A protein surface made largely of β-strands poses a double chemical problem. Its exposed backbone amides and carbonyls need hydrogen-bond partners in the right register, while the side chains beside them, some greasy and some charged, need compatible neighbors. The site here is such a surface, on a filamentous hemagglutinin N-terminal domain-containing protein from Pseudomonadota, and the partner is a 75-residue minibinder. None of these binders has been made or assayed, so every structure and binding effect is a computed prediction.

Target sequence: INQHTDKLITNWQDFSVAGGERVSFKQPDVKSVALNRVIGTNGSQIHGQIDANGKVFVVNPNGVVFGAGAQVNVGGLVASTKDISDKDFLAGTYRFSGTSGHSVENAGTITAAEGGSVALLG

Starting binder sequence: DDDIEFDVDKKKGEVTFRSGSFEMILTFDKDDDFEVDVLYQRVNDDGDLEAEVLIKRRDKDGNDYEVSFTLRVKR

A model of the two together, with the target as the first chain:
Amino acid sequence: INQHTDKLITNWQDFSVAGGERVSFKQPDVKSVALNRVIGTNGSQIHGQIDANGKVFVVNPNGVVFGAGAQVNVGGLVASTKDISDKDFLAGTYRFSGTSGHSVENAGTITAAEGGSVALLG
Amino acid sequence: DDDIEFDVDKKKGEVTFRSGSFEMILTFDKDDDFEVDVLYQRVNDDGDLEAEVLIKRRDKDGNDYEVSFTLRVKR
């Protein structure tokens, strides 16, 4: 039974990935989800790499920008300016709600694995 | 497992956080100097592991950066 580590929540003060930097997740299986929520006041600027064998959520009410040099290679991606509670996330209820005056923008390369998806919410 | 482990590989510029089969790897410029502090680690009221992490980083140009976050891993 692999119930112990199928979800990770990371609450970042600031979450940005500069060119030449990388954030990688090695997850128990392709259904596993790593949530990256920003609790600070800055938008996320992704110019480097994000890699995962499973799903990655990036949640920042202050906006998310994937720059032209960004390379995101994941099992699935949700990038959202709408929030999700820890309770809903851990229960597998992926309910994003709230209002933001900010947006998710992509000028980079986002690739989901076969059978995965990319959702930009905001 | 009962804790979140971390490892620093300065040759690769990597900091790895591991709990069971889950790993998060942060890769910085290999020429950067960095110091990792796990400020606390505890089991919360739901039985999950929580840790607060501070990473202080200095690039080769002498600029200082901090990376601060909390991790929560279901047990």
């Amino acid at each position: 039974i692999n119930q112990h580590t199928d979800k990770l929540i990371t609450n970042w003060q600031d979450f940005s990935v500069a060119g030449g930097e990388r954030v990688s997740f090695k997850q128990p299986d392709v259904k596993s989800v790593a949530l990256n929520r920003v609790i600070g006041t800055n938008g996320s600027q992704i110019h480097g790499q994000i890699d995962a064998n499973g799903k990655v959520f990036v949640v920042n009410p202050n906006g998310v920008v994937f720059g032209a040099g960004a390379q995101v290679n994941v099992g699935g991606l949700v990038a959202s300016t709408k929030d999700i509670s820890d309770k809903d996330f851990l229960a597998g209820t992926y309910r994003f709600s709230g209002t933001s005056g900010h947006s998710v923008e992509n000028a980079g390369t986002i690739t989901a694995a076969e059978g995965g998806s990319v959702a930009l919410l905001g | 497992d009962d804790d979140i482990e971390f490892d620093v590989d300065k040759k690769k510029g990597e900091v790895t956080f591991r709990s069971g089969s889950f790993e998060m790897i942060l890769t910085f410029d290999k020429d950067d100097d960095f110091e990792v502090d796990v400020l606390y680690q505890r089991v919360n009221d739901d039985g999950d592991l929580e840790a607060e992490v501070l990473i202080k980083r200095r690039d080769k140009d002498g600029n200082d950066y901090e990376v601060s976050f909390t991790l929560r891993v279901k047990r």

The starting design pairs two strands with the target. In strand 3, binder residues 23, 25 and 27 make backbone hydrogen bonds to the target's Lys26, Ser24 and Arg22. In strand 6, binder residues 68, 70 and 72 do the same with its Gln13, Asn11 and Ile9. The alternating side chains pack against the target, with the binder's Met24, Leu26, Val67 and Phe69 gathered around target Trp12. Each trial makes several swaps in the parent, meaning the best binder so far.

The first trial makes Ile25Glu and Tyr65Arg. Seemingly, the variant's predicted affinity is higher than the parent's. Ile25, in strand 3, packs on the target's Ser24. Glutamate gives up that packing but keeps the backbone bond and forms a salt bridge with target Arg22, while the binder's Glu23 gains one with target Lys26. Position 65 has no steady contact before or after. Acids facing basic residues are a plausible explanation, though neither swap is tested alone. Both are carried forward.

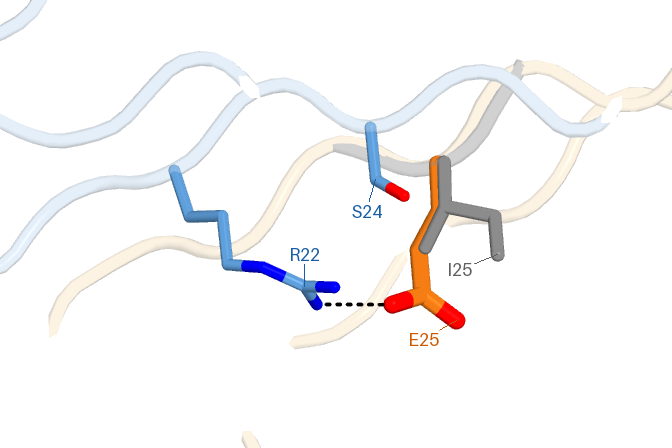
Ile25Glu near target Arg22 and Ser24, with the old side chain gray, the new one orange and target residues blue. The close-ups each come from a single predicted structure, whose polar contacts are dashed; the text follows the consensus of the predictions, so the two can differ.

Trial 2 combines Glu25Gln, Asp48Glu, Val67Arg and Leu71Phe, which seem to diminish predicted affinity. Glutamine resembles glutamate without the charge, and the bridge to target Arg22 disappears. Phe71 retains target Leu8 but loses Thr10, and position 48 still only grazes target Leu90. Arg67 stays on target Trp12 and adds bonds to Glu21 and the backbone of Ser16, so new contacts do not guarantee a gain. The result fits a useful charge at 25, and the parent stays.

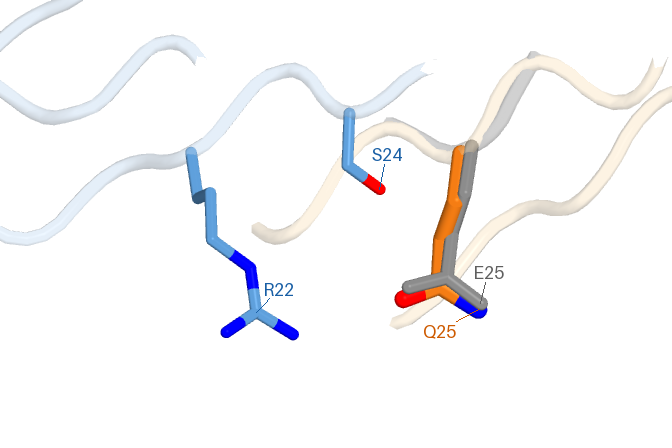
Glu25Gln beside the target's Arg22 and Ser24.

Trial 3 introduces Glu23Asp, Phe69Met, Leu71Gln and Arg75Glu. The binder bearing them falls far below the parent in predicted binding and cannot be placed reliably on the target. In the parent, Glu23 pairs with target Lys26, Phe69 covers target Thr10 and Trp12, Leu71 covers target Leu8 and Thr10, and Arg75 hardly reaches the target. Shortening the acid, removing a ring and putting a polar amide into nonpolar packing could each contribute.

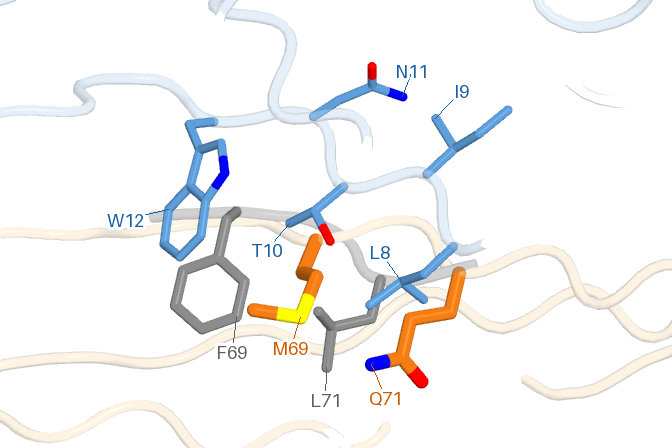
Phe69Met and Leu71Gln along the target strand from Leu8 to Trp12.

Trial 4 makes Phe28Leu and Phe69Tyr. Computed affinity appears lower than the parent's. Loop position 28 only brushes target Glu21 with either residue, and tyrosine packs on target Thr10 and Trp12 as phenylalanine does. The contacts do not explain the loss. A hydroxyl is costly to bury without a partner, but that is only a possibility here.

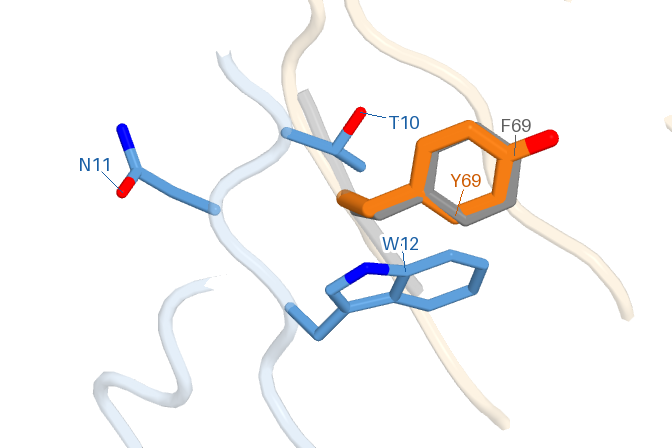
Phe69Tyr beside target Thr10, Asn11 and Trp12.

In trial 5, Phe22Leu, Met24Asp, Phe69Leu and Leu71Ile seem to cut predicted affinity sharply, leaving no trustworthy bound arrangement. All four change packing residues, including Phe22, which in the parent lies on target Thr5 and Leu8. Met24Asp is the most chemically drastic: it puts a short, charged side chain where methionine meets target Trp12 and Phe25, and stripping water from a carboxylate is expensive. The loss of two aromatic rings may matter too.

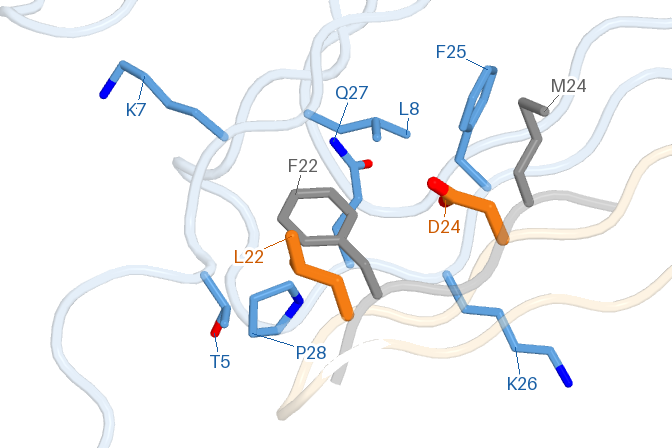
Met24Asp and Phe22Leu, laid onto the parent's pose, near target Leu8, Phe25, Gln27 and Pro28.

Trial 6 pairs Ser21Ala with Met24Trp. This binder is predicted to underperform the parent by a wide margin. Alanine keeps serine's contact with target Pro28. Tryptophan still meets target Phe25, but touches Leu8 in place of Trp12, and the binder's Arg72 gains packing on target Leu90. A bulky, rigid ring may be unable to settle where the slender methionine lies.

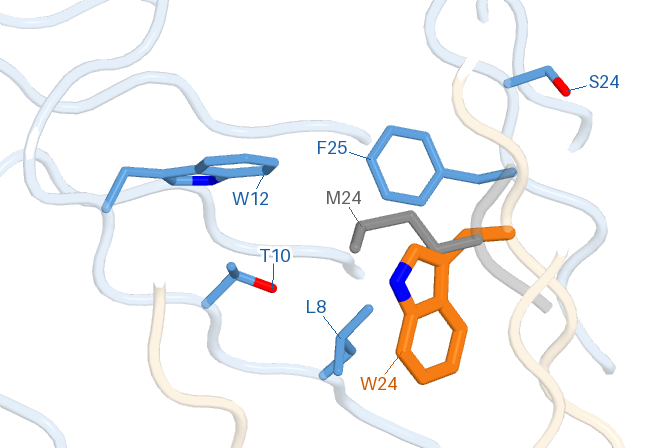
Met24Trp among target Leu8, Thr10, Trp12, Ser24 and Phe25.

Trial 7 makes Met24Leu and Phe28His. The variant's modelled affinity looks far lower than the parent's. Position 28 remains at the fringe of target Glu21, while Leu24 holds target Phe25 and loses Trp12, as tryptophan does. Every replacement of Met24 comes with other swaps, but together they suggest that hydrophobicity is not enough. The position appears to need a long, flexible, unbranched chain that reaches both target rings.

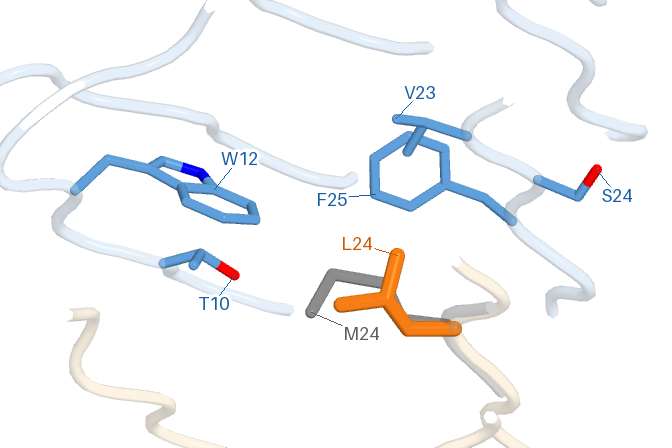
Met24Leu with target Trp12, Phe25 and their neighbors.

In trial 8, Ser21Gly, Thr70Ile and Lys74Pro seem to enhance predicted affinity. Gly21 loosens the loop's contact with target Pro28, while neighboring Phe22 gains target Ser32 and Val33. Ile70 preserves the backbone bond to target Asn11. Pro74, just past strand 6, keeps lysine's packing on target Leu90 and gives up His4. Glycine may free Phe22 to seat itself, and proline may stiffen the tail, but the credit cannot be divided. All three enter the parent.

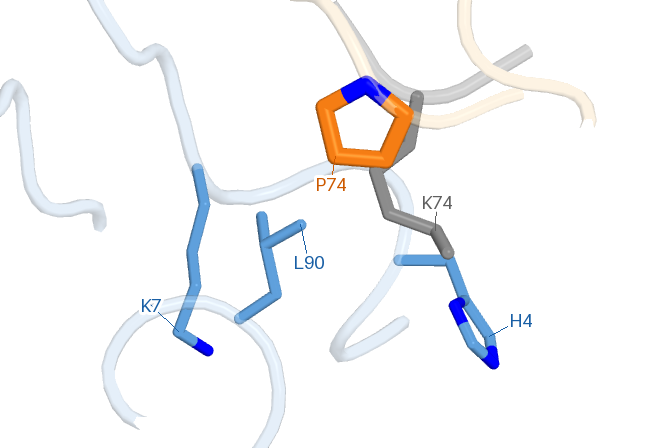
Lys74Pro near target His4, Lys7 and Leu90.

Trial 9 brings Arg18Ala, Leu71Met and Arg72Ile. The binder bearing them performs about like the parent in the predictions and is not kept. Position 18 has no steady target contact, and position 71 shifts from target Thr10 to Leu8. Ile72 keeps the backbone bond to target Ile9 but loses arginine's packing there and its salt bridge to target Asp86. That bridge may be dispensable, unless another swap compensates.

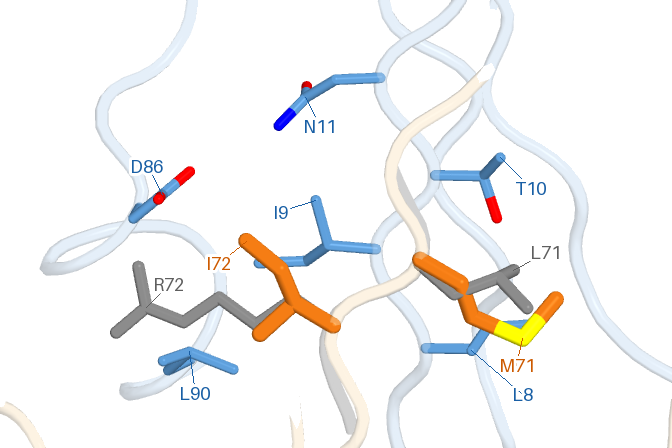
Arg72Ile and Leu71Met near target Leu8, Ile9, Thr10 and Asp86.

Trial 10 makes Arg72Glu and Arg75Ala. Predicted affinity is seemingly lower than the parent's. Glu72 preserves the backbone bond to target Ile9 but places a negative charge close to target Asp86, while Ala75 only skims the target's Asn2 and His4. Since isoleucine at 72 appears tolerated, repulsion is a likelier explanation than the missing bridge. Losing an attraction and introducing a like charge are different changes.

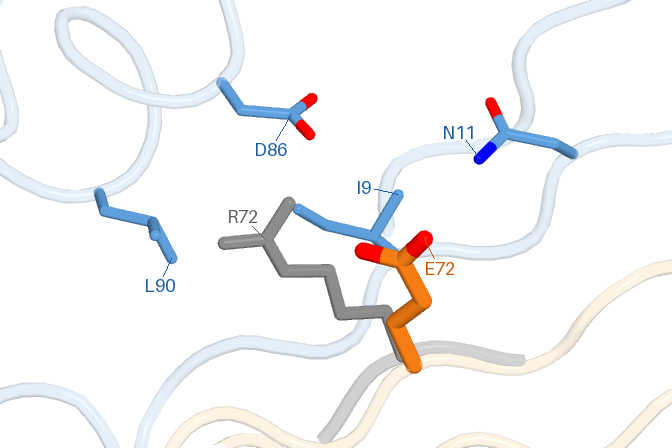
Arg72Glu with target Ile9, Asn11, Asp86 and Leu90.

In trial 11, Ser19Ala, Ile70Thr and Arg72Ile seem to leave predicted affinity intact, and the parent stands. Position 19 makes no steady contact. Threonine at 70 holds the same backbone bond to target Asn11, and Ile72 again holds target Ile9 without the Asp86 bridge. Threonine and isoleucine are both β-branched and comfortable in strands, which may be why either serves at 70, where the contact runs through the main chain.

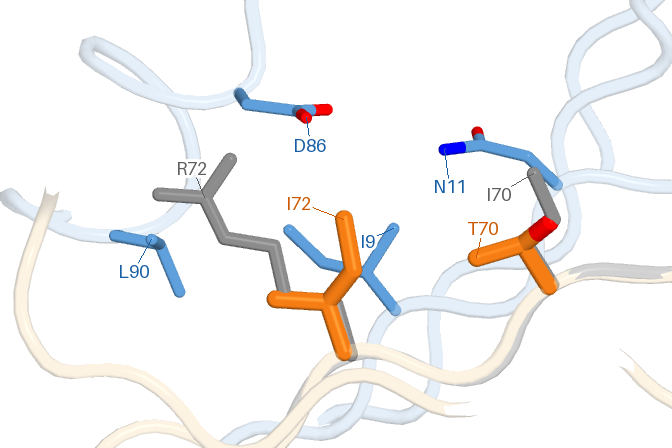
Arg72Ile and Ile70Thr beside target Ile9, Asn11, Asp86 and Leu90.

Trial 12 combines Ser19Ala, Leu71Met, Arg72Ile and Arg75Asn. This binder is predicted to outperform the parent. Met71 again trades target Thr10 for Leu8, Ile72 keeps only its backbone bond to target Ile9, and positions 19 and 75 have no steady contact either way. Only Arg75Asn is new, but the others have not appeared in this combination, so it cannot claim the gain. The contacts offer no clear explanation. All four swaps are carried forward.

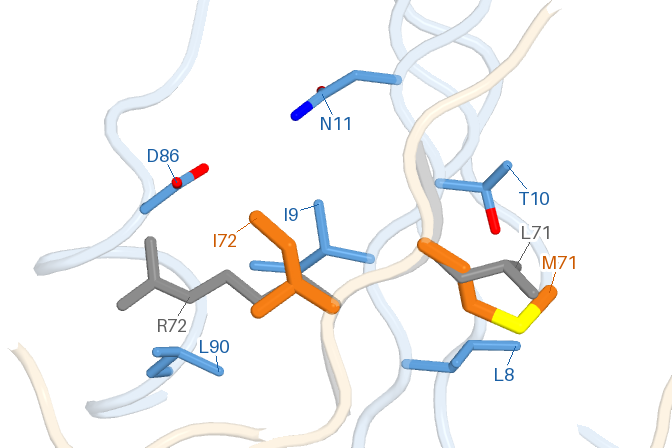
Arg72Ile and Leu71Met against target Leu8 to Asn11, with Asp86 and Leu90 also drawn.

Trial 13 makes Arg18Ala, Lys30Pro and Arg57Lys. Computed affinity appears about the same as the parent's, which is retained. Positions 18 and 30 do not engage the target. Lys57, in strand 5, loses arginine's salt bridge to target Glu21, but the binder's Arg65 picks one up, and its Ser68 gains packing on target Gln13. One positive side chain may be standing in for another.

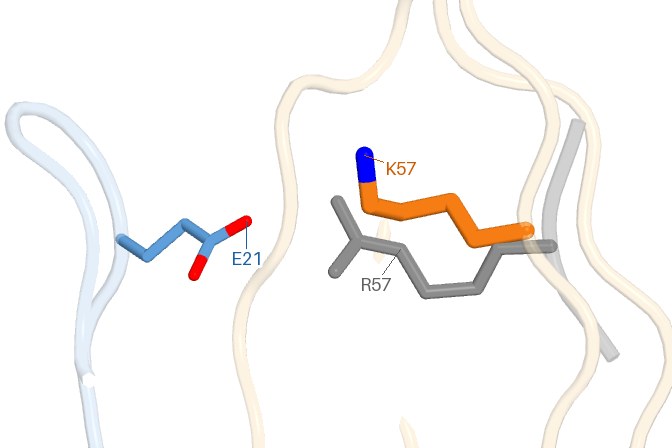
Arg57Lys near the target's Glu21.

In trial 14, Phe6Tyr, Asp7Lys and Leu39Glu seem to leave modelled affinity unchanged and are not adopted. They sit in binder strands 1 and 4, with no steady target contact before or after. That probably explains why even a charge reversal passes unnoticed.

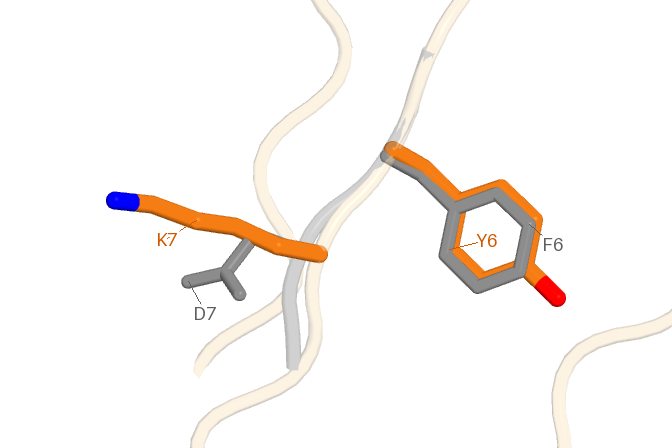
Phe6Tyr and Asp7Lys, with no target residue close enough to draw.

Trial 15 pairs Leu26Ala with Pro74Ser. The binder bearing them is predicted to underperform the parent heavily. Leu26 packs on target Trp12 and Val23, whereas alanine loses Trp12 and scarcely reaches Val23. Ser74 exchanges proline's packing on target Lys7 and Leu90 for a backbone bond to Lys7, and binder Asn75 bonds to target Asp6. Elsewhere, the binder's Phe22 loses target Val33 and its Thr27 stops packing on target Arg22. The new hydrogen bonds apparently cannot repay the lost packing, and a gap beside Trp12 is a likely contributor.

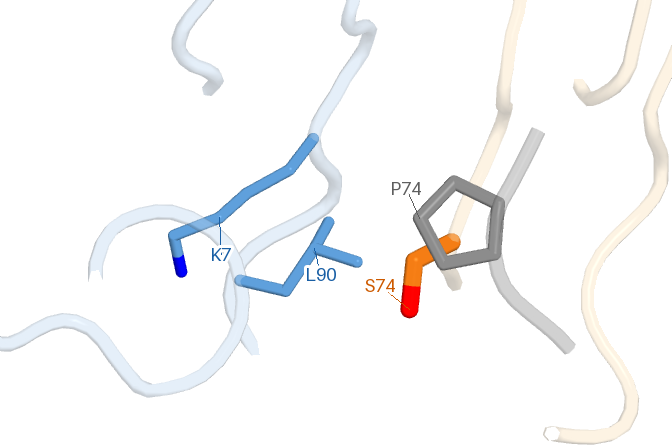
Pro74Ser beside target Lys7 and Leu90.

Trial 16 makes Gly20Pro, Thr27Val and Met71Leu. Seemingly, predicted affinity is lower than the parent's. Val27 reproduces threonine's contacts with target Arg22, and Leu71 touches both target Leu8 and Thr10. Pro20, however, loses glycine's faint contact with target Pro28, and nearby Phe22 loses target Ser32 and Val33. Proline may restrict the loop that positions this ring, though the other swaps cannot be excluded.

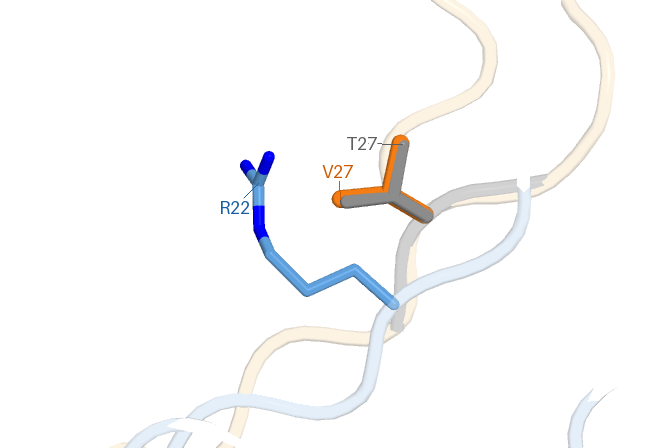
Thr27Val next to the target's Arg22.

In trial 17, Asp1Ser, Arg18Ala and Asp45Glu seem to leave predicted affinity where it is, so the parent stays. These positions, at the N-terminus, in strand 2 and in a loop, have no steady hold on the target with either side chain, which fits the lack of effect.

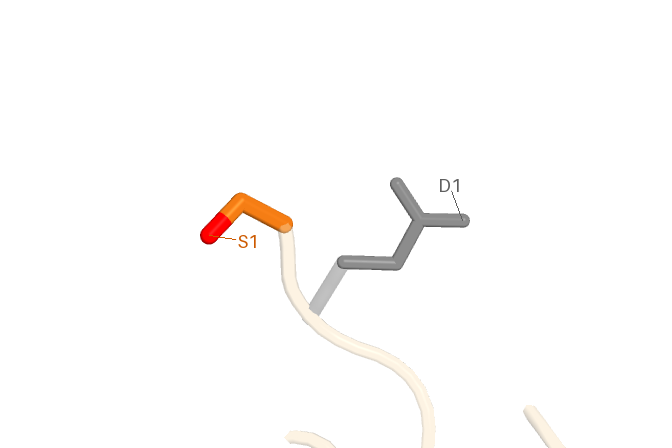
Asp1Ser, with the parent laid onto the new pose and no target residue near enough to draw.

Trial 18 introduces Phe22Ile, Phe28Ile and Val67Ser. This binder underperforms the parent in the predictions. Ile22 still reaches the target's Asp6, Lys7, Leu8 and Gln27, but loses Pro28, Ser32 and Val33. Ser67 no longer packs on target Trp12, and Ile28 loses a marginal contact with target Glu21. Smaller side chains thus thin the packing in two places, and either could explain the decline.

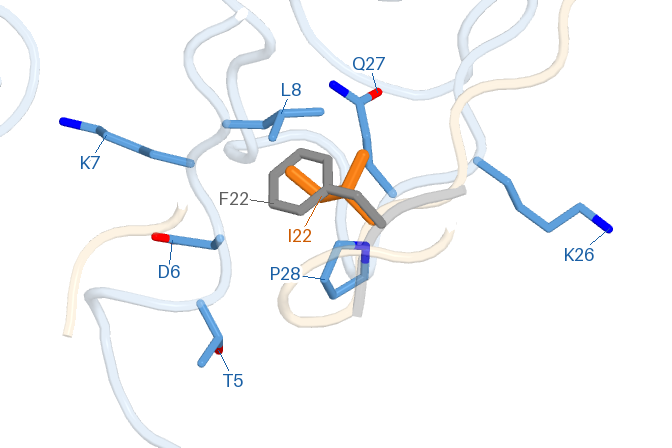
Phe22Ile among target Asp6, Lys7, Leu8, Gln27 and Pro28.

The best design overall is the one from trial 12, predicted to bind far better than the start and modelled with a confident interface. It carries Ser19Ala, Ser21Gly, Ile25Glu, Tyr65Arg, Thr70Ile, Leu71Met, Arg72Ile, Lys74Pro and Arg75Asn.

Final binder sequence: DDDIEFDVDKKKGEVTFRAGGFEMELTFDKDDDFEVDVLYQRVNDDGDLEAEVLIKRRDKDGNDREVSFIMIVPN

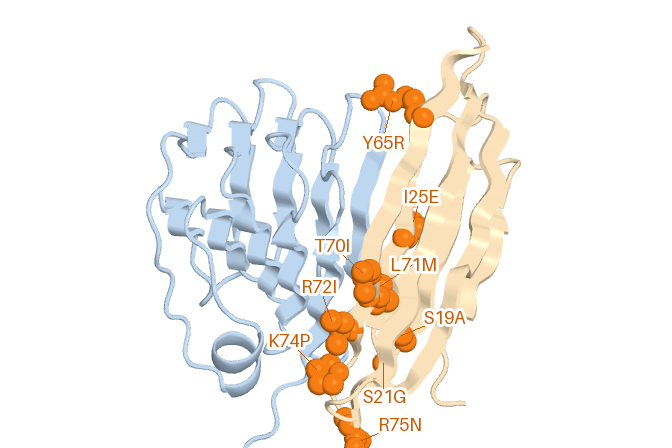
The whole final complex, with the target pale blue, the binder pale orange and side chains that differ from the start as orange spheres.

The predictions favor a binder that keeps both strand pairings, through positions 23, 25 and 27 and positions 68, 70 and 72, and fills the space between them with well-fitted nonpolar side chains. Around target Trp12, that means methionine at 24, leucine at 26, phenylalanine at 69 and a side chain that reaches the ring from 67. Phenylalanine at 22 spans target Leu8, Pro28 and Val33, while methionine or leucine serves at 71. The favored design also has glycines at 20 and 21, and proline at 74 against target Leu90.

Around this core, the predictions favor glutamates at 23 and 25 facing target Lys26 and Arg22, and a positive residue within reach of target Glu21. Positions 70 and 72 are more permissive, provided 72 brings no acid toward target Asp86. Although the swaps are never tested singly, the patterns to avoid are reshaping Met24, shrinking side chains on Trp12, replacing the rings at 22 and 69, and putting polar groups into the packed center.